# Editing a nanobody against an MmcQ/YjbR family protein

The site poses a problem of mixed chemistry. Aromatic rings and methionines, which suit nonpolar partners, lie among lysines and arginines, whose charges need water or a polar partner. It belongs to a putative DNA-binding protein of the MmcQ/YjbR family from Lactobacillaceae, and the binder is a 124-residue nanobody. All structures and binding effects described here are computed, not measured.

Target sequence: MHRQELIDLVKLTTHSFEDYPFNTAHRQDKIIWTVMRRVTNQKIIALIFEKNDALMIDLKLTPDHGEIMRQRQGVYPGYHMNKTHWNNIIVNDTDLSKTELINMIKESDRLTS

Starting nanobody: DVQLVESGGGLVQPGGSLRLSCAYSGSINSDSIVDWYRQAPGKERELVAGIEYDPIKYADSTNYADSVKGRFTISRDSAKNTVYLQMNSLKPEDTAVYYCNAPVADDDNAGEYWGQGTQVTVSS

Predicted structure:
């Protein structure tokens, strides 16, 4: 799955838009952060980025669900977000099904409503 | 409210050492990216060193500009909400205003924050 396909998947699953709040002229960081925000309240549903040539997404889950999911390959505590609720998925190096990923996106949307 | 406050700058002789501190508050936590930048007179602001939590390694990862590698060390003390830049073997070309920077994301916000800067002058 490529970056744009992941962005489009979040948009198809939620009512969200892309935001790029970290790409200022003073920043020489090579990481481009796509912040997916809900249209209705502008809360963050997902954080999409590439690091070390790996495509990653941060999603909000309940703490208990996050603990279970972090036992799956390619699922780690949230990157750049609080670790109680947020989880990092290495999209192209996980044993998660596409259906499982969609369900996690839906949960993040619900928890940020 | 997110705040970054630099301290520890000053005047030092070539070959000397300084330790800069970047105290942070608000949504910045032990997982945040915190970078040190510097800007010399008449030059563009440049990255010096960065620290970030690597979720794959469950540990902090650091990076350095080539010009400071081996001389500067970035570290984090999460108990004190502070990132340090240890600067050894200082050279006149290290003279600059040093800024800490953090991109911040939380449930409601995403933004980029800068401290006000601390002057480092290396002069004989």
């Amino acid at each position: 799955m490529h970056r744009q396909e992941l962005i489009d998947l979040v948009k198809l699953t939620t009512h969200s838009f892309e935001d790029y709040p970290f790409n200022t002229a003073h920043r020489q960081d090579k990481i481009i952060w796509t912040v997916m925000r809900r249209v209705t309240n502008q809360k963050i549903i997902a954080l999409i980025f590439e690091k070390n040539d790996a495509l990653m997404i941060d999603l909000k889950l309940t703490p208990d669900h996050g603990e279970i999911m972090r036992q799956r390959q390619g699922v780690y505590p949230g990157y750049h977000m609080n670790k109680t609720h947020w989880n990092n998925i290495i999209v192209n190096d996980t044993d998660l099904s596409k259906t499982e990923l969609i369900n996690m996106i839906k949960e993040s949307d619900r928890l940020t409503s | 409210d997110v705040q970054l406050v630099e301290s520890g700058g000053g005047l030092v002789q070539p070959g000397g050492s300084l330790r800069l501190s970047c105290a942070y508050s608000g949504s910045i936590n032990s997982d945040s990216i915190v970078d040190w930048y510097r800007q010399a007179p008449g030059k563009e602001r440049e990255l010096v060193a960065g620290i970030e939590y690597d979720p794959i390694k469950y540990a902090d990862s650091t990076n350095y500009a080539d010009s400071v590698k081996g001389r500067f060390t970035i570290s984090r003390d999460s108990a004190k909400n502070t990132v340090y830049l240890q600067m050894n073997s200082l050279k006149p070309e290290d003279t600059a205003v040093y800024y800490c920077n953090a991109p911040v994301a939380d449930d409601d916000n995403a933004g980029e924050y800068w401290g006000q800067g601390t002057q480092v002058t290396v002069s004989s």

Numbering is sequential along each chain and follows no antibody scheme. Edits always refer to the binder, whose variable loops are CDR1, CDR2 and CDR3. Each variant is built on and compared with the reference, the best design so far, which is initially the starting nanobody.

## 1. V104A/D107I

In CDR3, V104 grazes target F22 and H80. D107 forms a salt bridge with target K60, hydrogen-bonds to W86 and pairs backbones with I44. Predicted affinity falls, and no reliable binding pose emerges. Isoleucine cannot replace the carboxylate's polar bonds, a plausible cause, although V104A may also contribute.

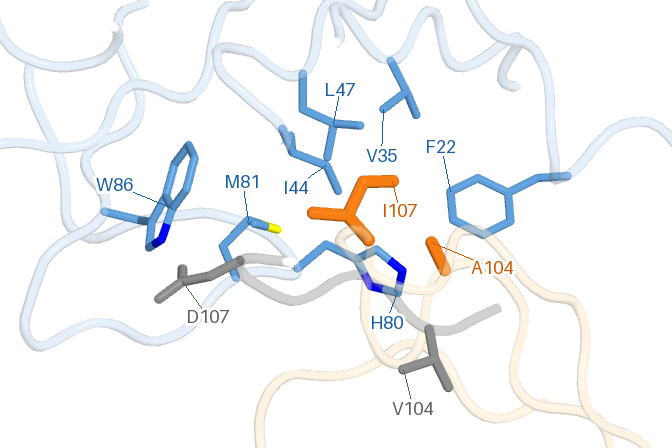
D107I and V104A laid onto the reference pose near target F22, I44, H80 and W86, with old side chains gray, new ones orange and target residues blue. Throughout, dashed lines are the polar contacts of just the one model drawn; only those that persist from model to model count as bonds in the text.

## 2. D31G/Y58Q

D31 in CDR1 lies against target K83 and forms a salt bridge with it, while Y58 in CDR2 rests on target P77. Predicted affinity is about the same, so the reference stays. G31 keeps no stable contact, and Q58 only brushes target Y76. Neither original contact appears essential here, perhaps because water readily replaces it.

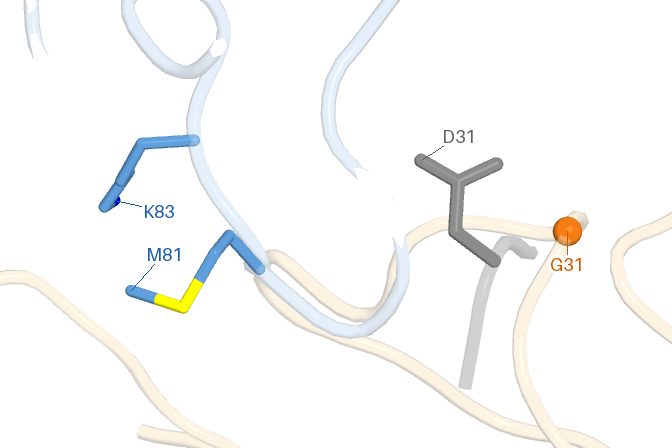
D31G beside target M81 and K83.

## 3. D31N/Y58D

The residues facing target K83 and P77 now become a neutral amide and an acid, respectively. Again, predicted affinity holds steady. N31 still lies against target K83, without the salt bridge, and D58 has no lasting partner. This supports the inference that the charge pair adds little in this setting.

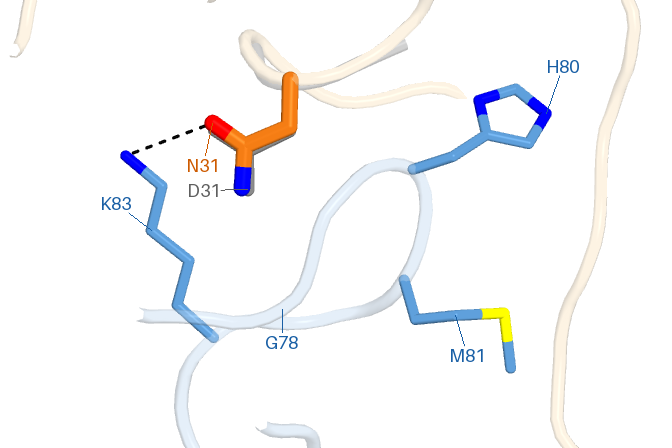
D31N with target H80, M81 and K83.

## 4. D35G/I56F

D35 in CDR1 forms a salt bridge with target R27, and I56 in CDR2 sits against target Y76 and I90. With both replaced, predicted affinity falls. The variant cannot be placed on the target with confidence, so the lost charge pair and the fit of the new ring remain inseparable as explanations.

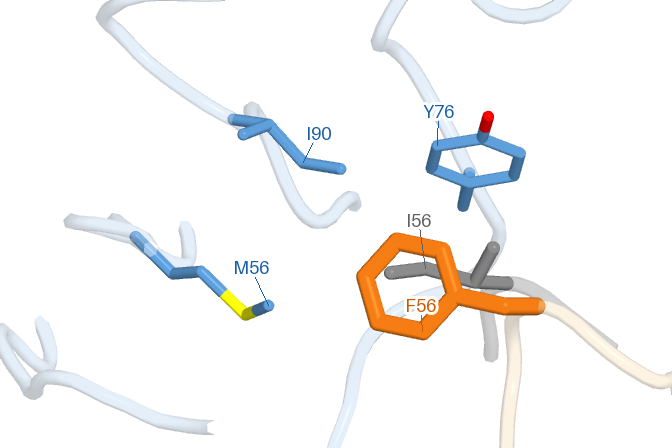
I56F near target M56, Y76 and I90.

## 5. Y53D/Y58D/E112D

In CDR2, Y53 contacts target K83 and Y58 contacts P77. E112 in CDR3 hydrogen-bonds to target T24 and pairs with R27. Predicted affinity is essentially unchanged.

D53 hydrogen-bonds through its backbone to target Y79, D58 makes no stable contact, and the shorter D112 meets target F22 and the backbone of N23. Binder N29 gains a hydrogen bond to the target M81 backbone, and binder P55 reaches target K51 and M56. Gains and losses may roughly cancel.

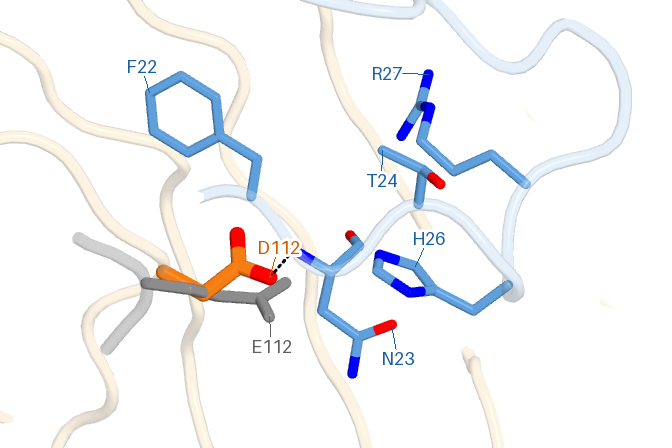
E112D among target F22, N23, T24 and R27.

## 6. P55W/I56V/Y58F

All three edits lie in CDR2, where P55 touches target Y79, I56 touches Y76 and I90, and Y58 touches P77. The set leaves predicted affinity about level.

W55 spreads across target Y76, P77 and Y79, and F58 meets Y76, but V56 loses contact. Binder D54 gains a hydrogen bond to target N52, while binder D31 no longer packs against target K83. The larger ring may simply offset the smaller side chain next to it.

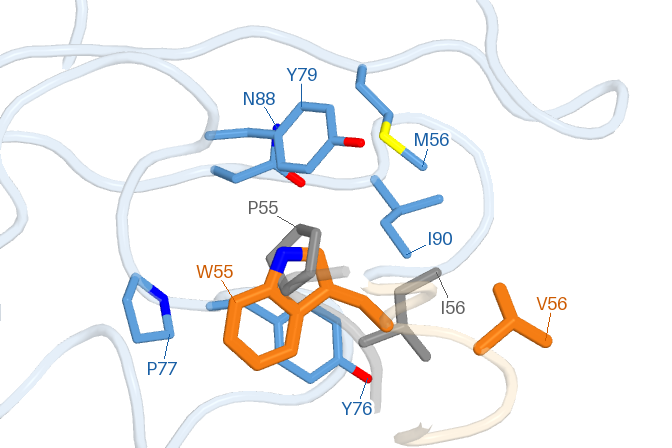
P55W and I56V near target Y76, P77, Y79 and I90.

## 7. N101Q/G111P

N101 in CDR3 hydrogen-bonds to target R27, and G111 in the same loop lightly touches target F22. Predicted affinity falls sharply, and the pose becomes uncertain. Proline restricts a backbone that glycine leaves flexible, and glutamine moves the amide outward. Either could disturb CDR3.

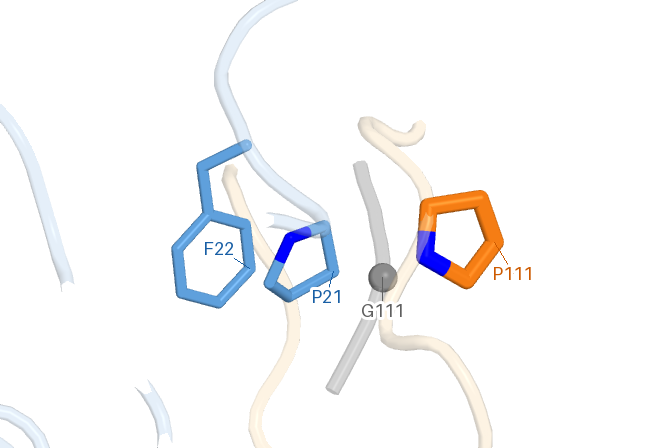
G111P laid onto the reference pose beside target P21 and F22.

## 8. A105E

A105 in CDR3 places its methyl group against target M81. This single edit makes predicted affinity fall, leaving no dependable pose. A likely reason is that glutamate brings a long, charged side chain to a largely nonpolar spot, where it would shed water without finding a good partner.

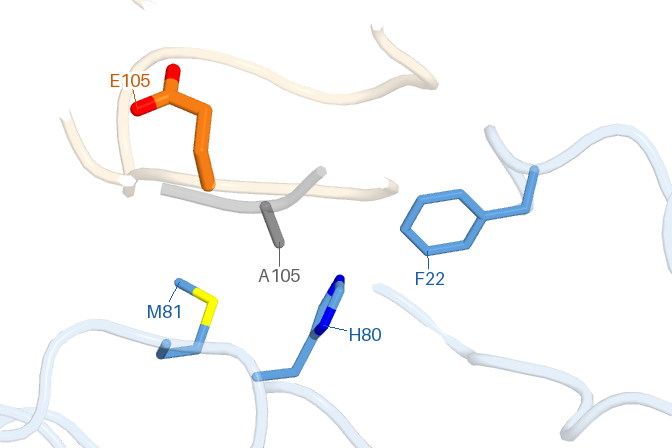
A105E near target F22, H80 and M81.

## 9. P103M

P103 in CDR3 contacts target F22, R27 and H80, and its backbone hydrogen-bonds to H80. Predicted affinity rises, and the variant becomes the reference. M103 keeps these interactions and also reaches target W33. Its longer, flexible side chain probably fills the space among the aromatic rings more fully than proline does.

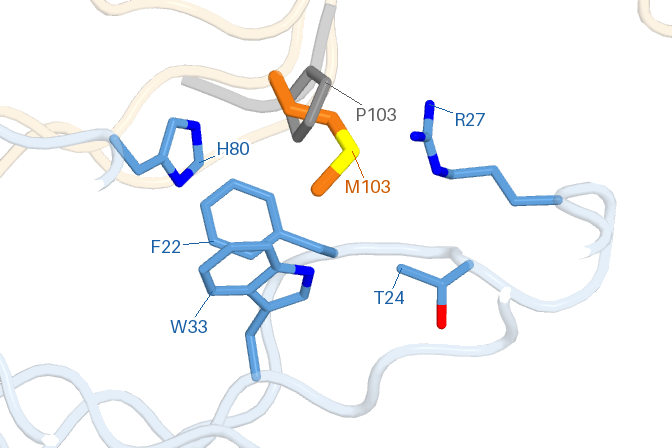
P103M among target F22, R27, W33 and H80.

## 10. D107Y/D108T/A110K

Within CDR3, D107 pairs with target K60 and the I44 backbone, D108 skims target R37 and K43, and A110 rests on target P21. Predicted affinity falls, so the P103M reference stands.

Y107 lies against target K43, K60 and T112 and hydrogen-bonds to K60, but the salt bridge and backbone pairing are gone. T108 has no steady partner, K110 meets target R37, and binder Y37 gains a hydrogen bond to the target H26 backbone. The lost interactions at 107 and the pairing of like charges at 110 are both plausible costs.

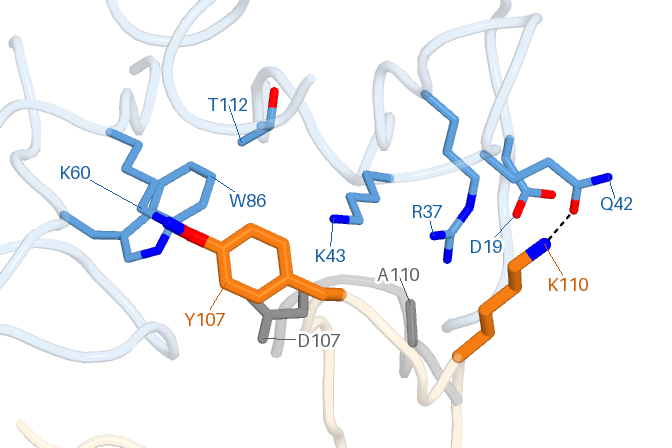
D107Y and A110K with target R37, K43, K60 and T112.

## 11. D31Y/D107E

D31 now contacts target M81 as well as its salt-bridge partner K83, and D107 holds target K60 and the I44 backbone. Predicted affinity shows no clear change, and neither edit is kept. Y31 lies against target H80 and K83, while E107 preserves both the salt bridge and the backbone pairing. Set beside the isoleucine and tyrosine variants, this suggests that an acid at 107 matters more than its exact length.

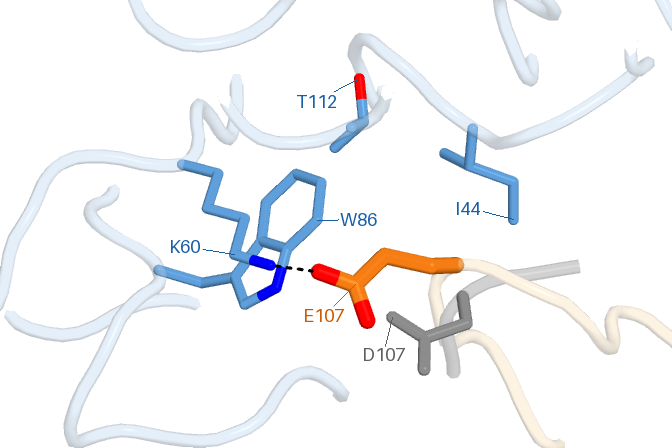
D107E near target I44, K60 and W86.

## 12. I56W/D106T/D108T

I56 in CDR2 contacts target Y76 and I90. In CDR3, D106 grazes target I44, M81 and N82, and D108 grazes R37 and K43. Predicted affinity rises, and all three edits pass into the reference.

W56 covers target K51, M56, Y76, Y79 and N88 and hydrogen-bonds to N88. T106 remains marginal, and T108 settles against target K43. Binder E52 gains packing with target Y79, while binder I33 loses target W33. Tryptophan offers a broad ring and a hydrogen-bond donor that phenylalanine and valine lack, making it an attractive explanation, but the threonines may share the credit.

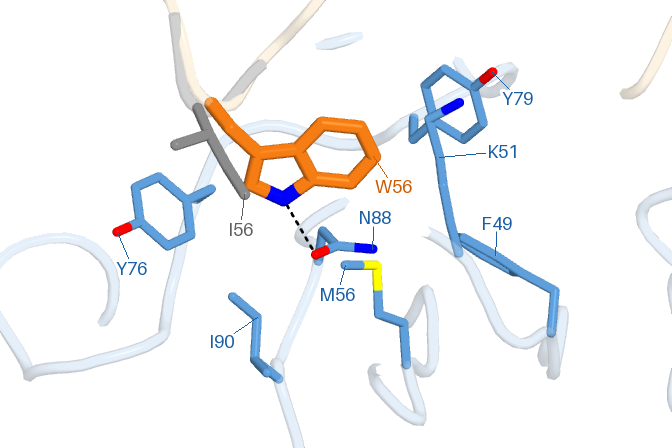
I56W among target K51, M56, Y76, Y79 and N88.

## 13. D31N/Y53W/Y58V

D31 forms its salt bridge with target K83, Y53 lies against that lysine, and Y58 now spans target Y76 and P77. Against the new reference, predicted affinity falls.

N31 shifts to target H80 and M81, hydrogen-bonding to the M81 backbone. W53 stays on target K83, and V58 loses contact. Earlier variants tolerate D31N and the loss of the ring at 58, so either W53 fits poorly or those positions matter more in this reference.

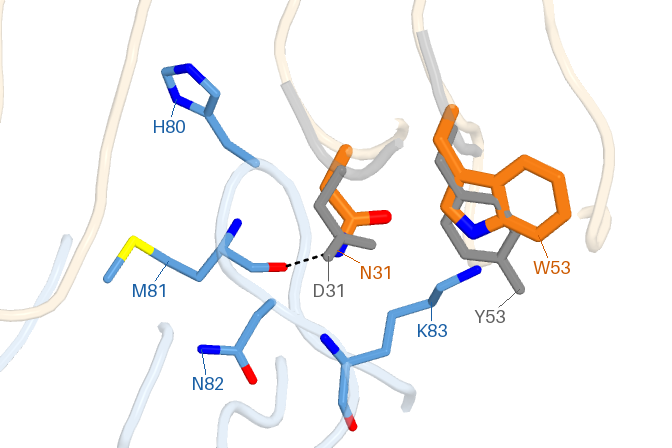
D31N and Y53W beside target H80, M81 and K83.

## 14. I33V/E52R

I33 in CDR1 touches target H80, and E52 in CDR2 both hydrogen-bonds to target Y79 and packs against it. A large fall in predicted affinity follows. V33 retains the H80 contact, whereas R52 leaves Y79 for a salt bridge with target D29. The charge reversal is the likelier cause, since it gives up the tyrosine and puts a cation near target K51, though it is not tested alone.

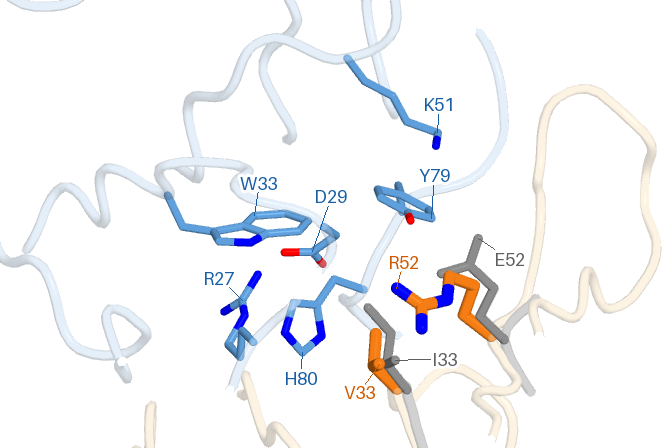
E52R and I33V with target D29, K51, Y79 and H80.

## 15. D31I/Y58L/T106S

D31 pairs with target K83, Y58 covers target Y76 and P77, and T106 brushes target I44 and M81. Predicted affinity falls steeply.

None of the new residues holds a stable contact. Binder S32 gains target H80, but binder W56 loses its packing and hydrogen bond with target N88, and binder E112 loses packing with target T24. The ring at 58 may help seat W56, which would explain why it seems dispensable before the tryptophan is present. The other edits prevent a firm assignment.

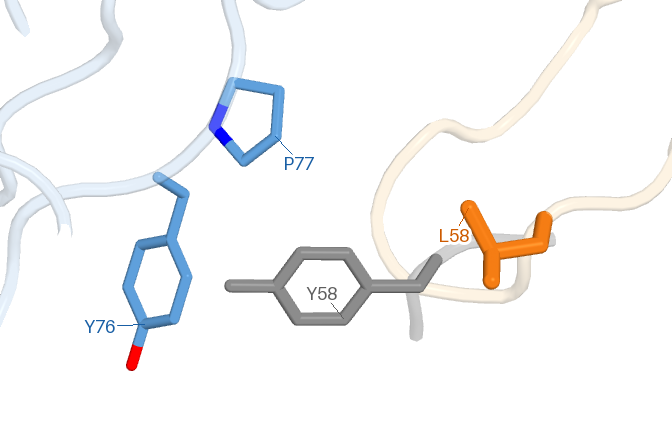
Y58L beside target Y76 and P77.

## 16. I33P/A105V

I33 in CDR1 rests on target H80, and A105 in CDR3 contacts target H80 and M81. Predicted affinity rises, and both edits are kept.

P33 stays on target H80, V105 lies against target F22 and M81, and binder D31 gains a hydrogen bond to the target K83 backbone. Binder M103 loses target R27 and its backbone bond to H80, and binder D107 loses a hydrogen bond to target W86. Valine may suit the nonpolar spot that disfavors glutamate, and proline may stiffen CDR1, but the contacts alone do not explain the net gain.

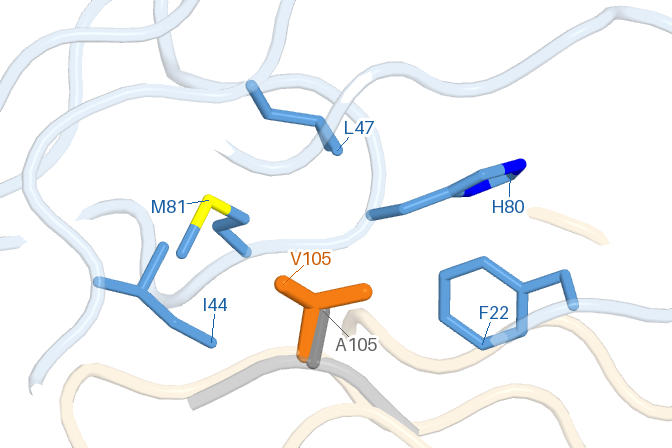
A105V near target F22, H80 and M81.

## The final design and what the target favors

Variant 16 is the best design overall and carries I33P/I56W/P103M/A105V/D106T/D108T. Its predicted affinity is far above that of the start, and its interface is modelled with confidence.

Final nanobody: DVQLVESGGGLVQPGGSLRLSCAYSGSINSDSPVDWYRQAPGKERELVAGIEYDPWKYADSTNYADSVKGRFTISRDSAKNTVYLQMNSLKPEDTAVYYCNAMVVTDTNAGEYWGQGTQVTVSS

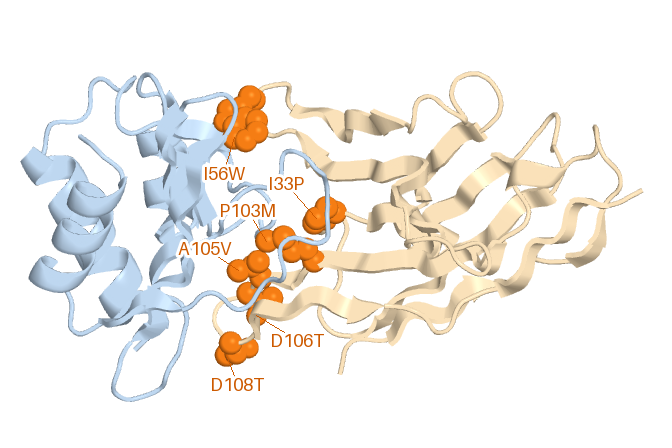
The final complex, with the target pale blue, the binder pale orange and side chains that differ from the start as orange spheres.

The predictions favor nonpolar packing in two regions. Around target F22, W33, H80 and M81, they favor methionine at binder 103, the only gain traced to a single edit, with compact nonpolar residues at 33 and 105. Around target M56, Y76, P77 and Y79, they favor tryptophan at binder 56, able to hydrogen-bond to target N88, with Y58 retained beside it.

The favored polar anchors are an acid at binder 107, facing target K60 and pairing backbones with I44, and glutamate at binder 52, facing target Y79. Binder 31 tolerates several side chains in the earlier references, but aspartate against target K83 is the safer choice in the later ones.

The predictions argue against glutamate at binder 105. Less certainly, because these edits come in combinations, they also disfavor arginine at 52, removing the acid at 35 or 107, lysine at 110, aliphatic replacements for Y58 once W56 is present, and the N101Q/G111P pair in CDR3.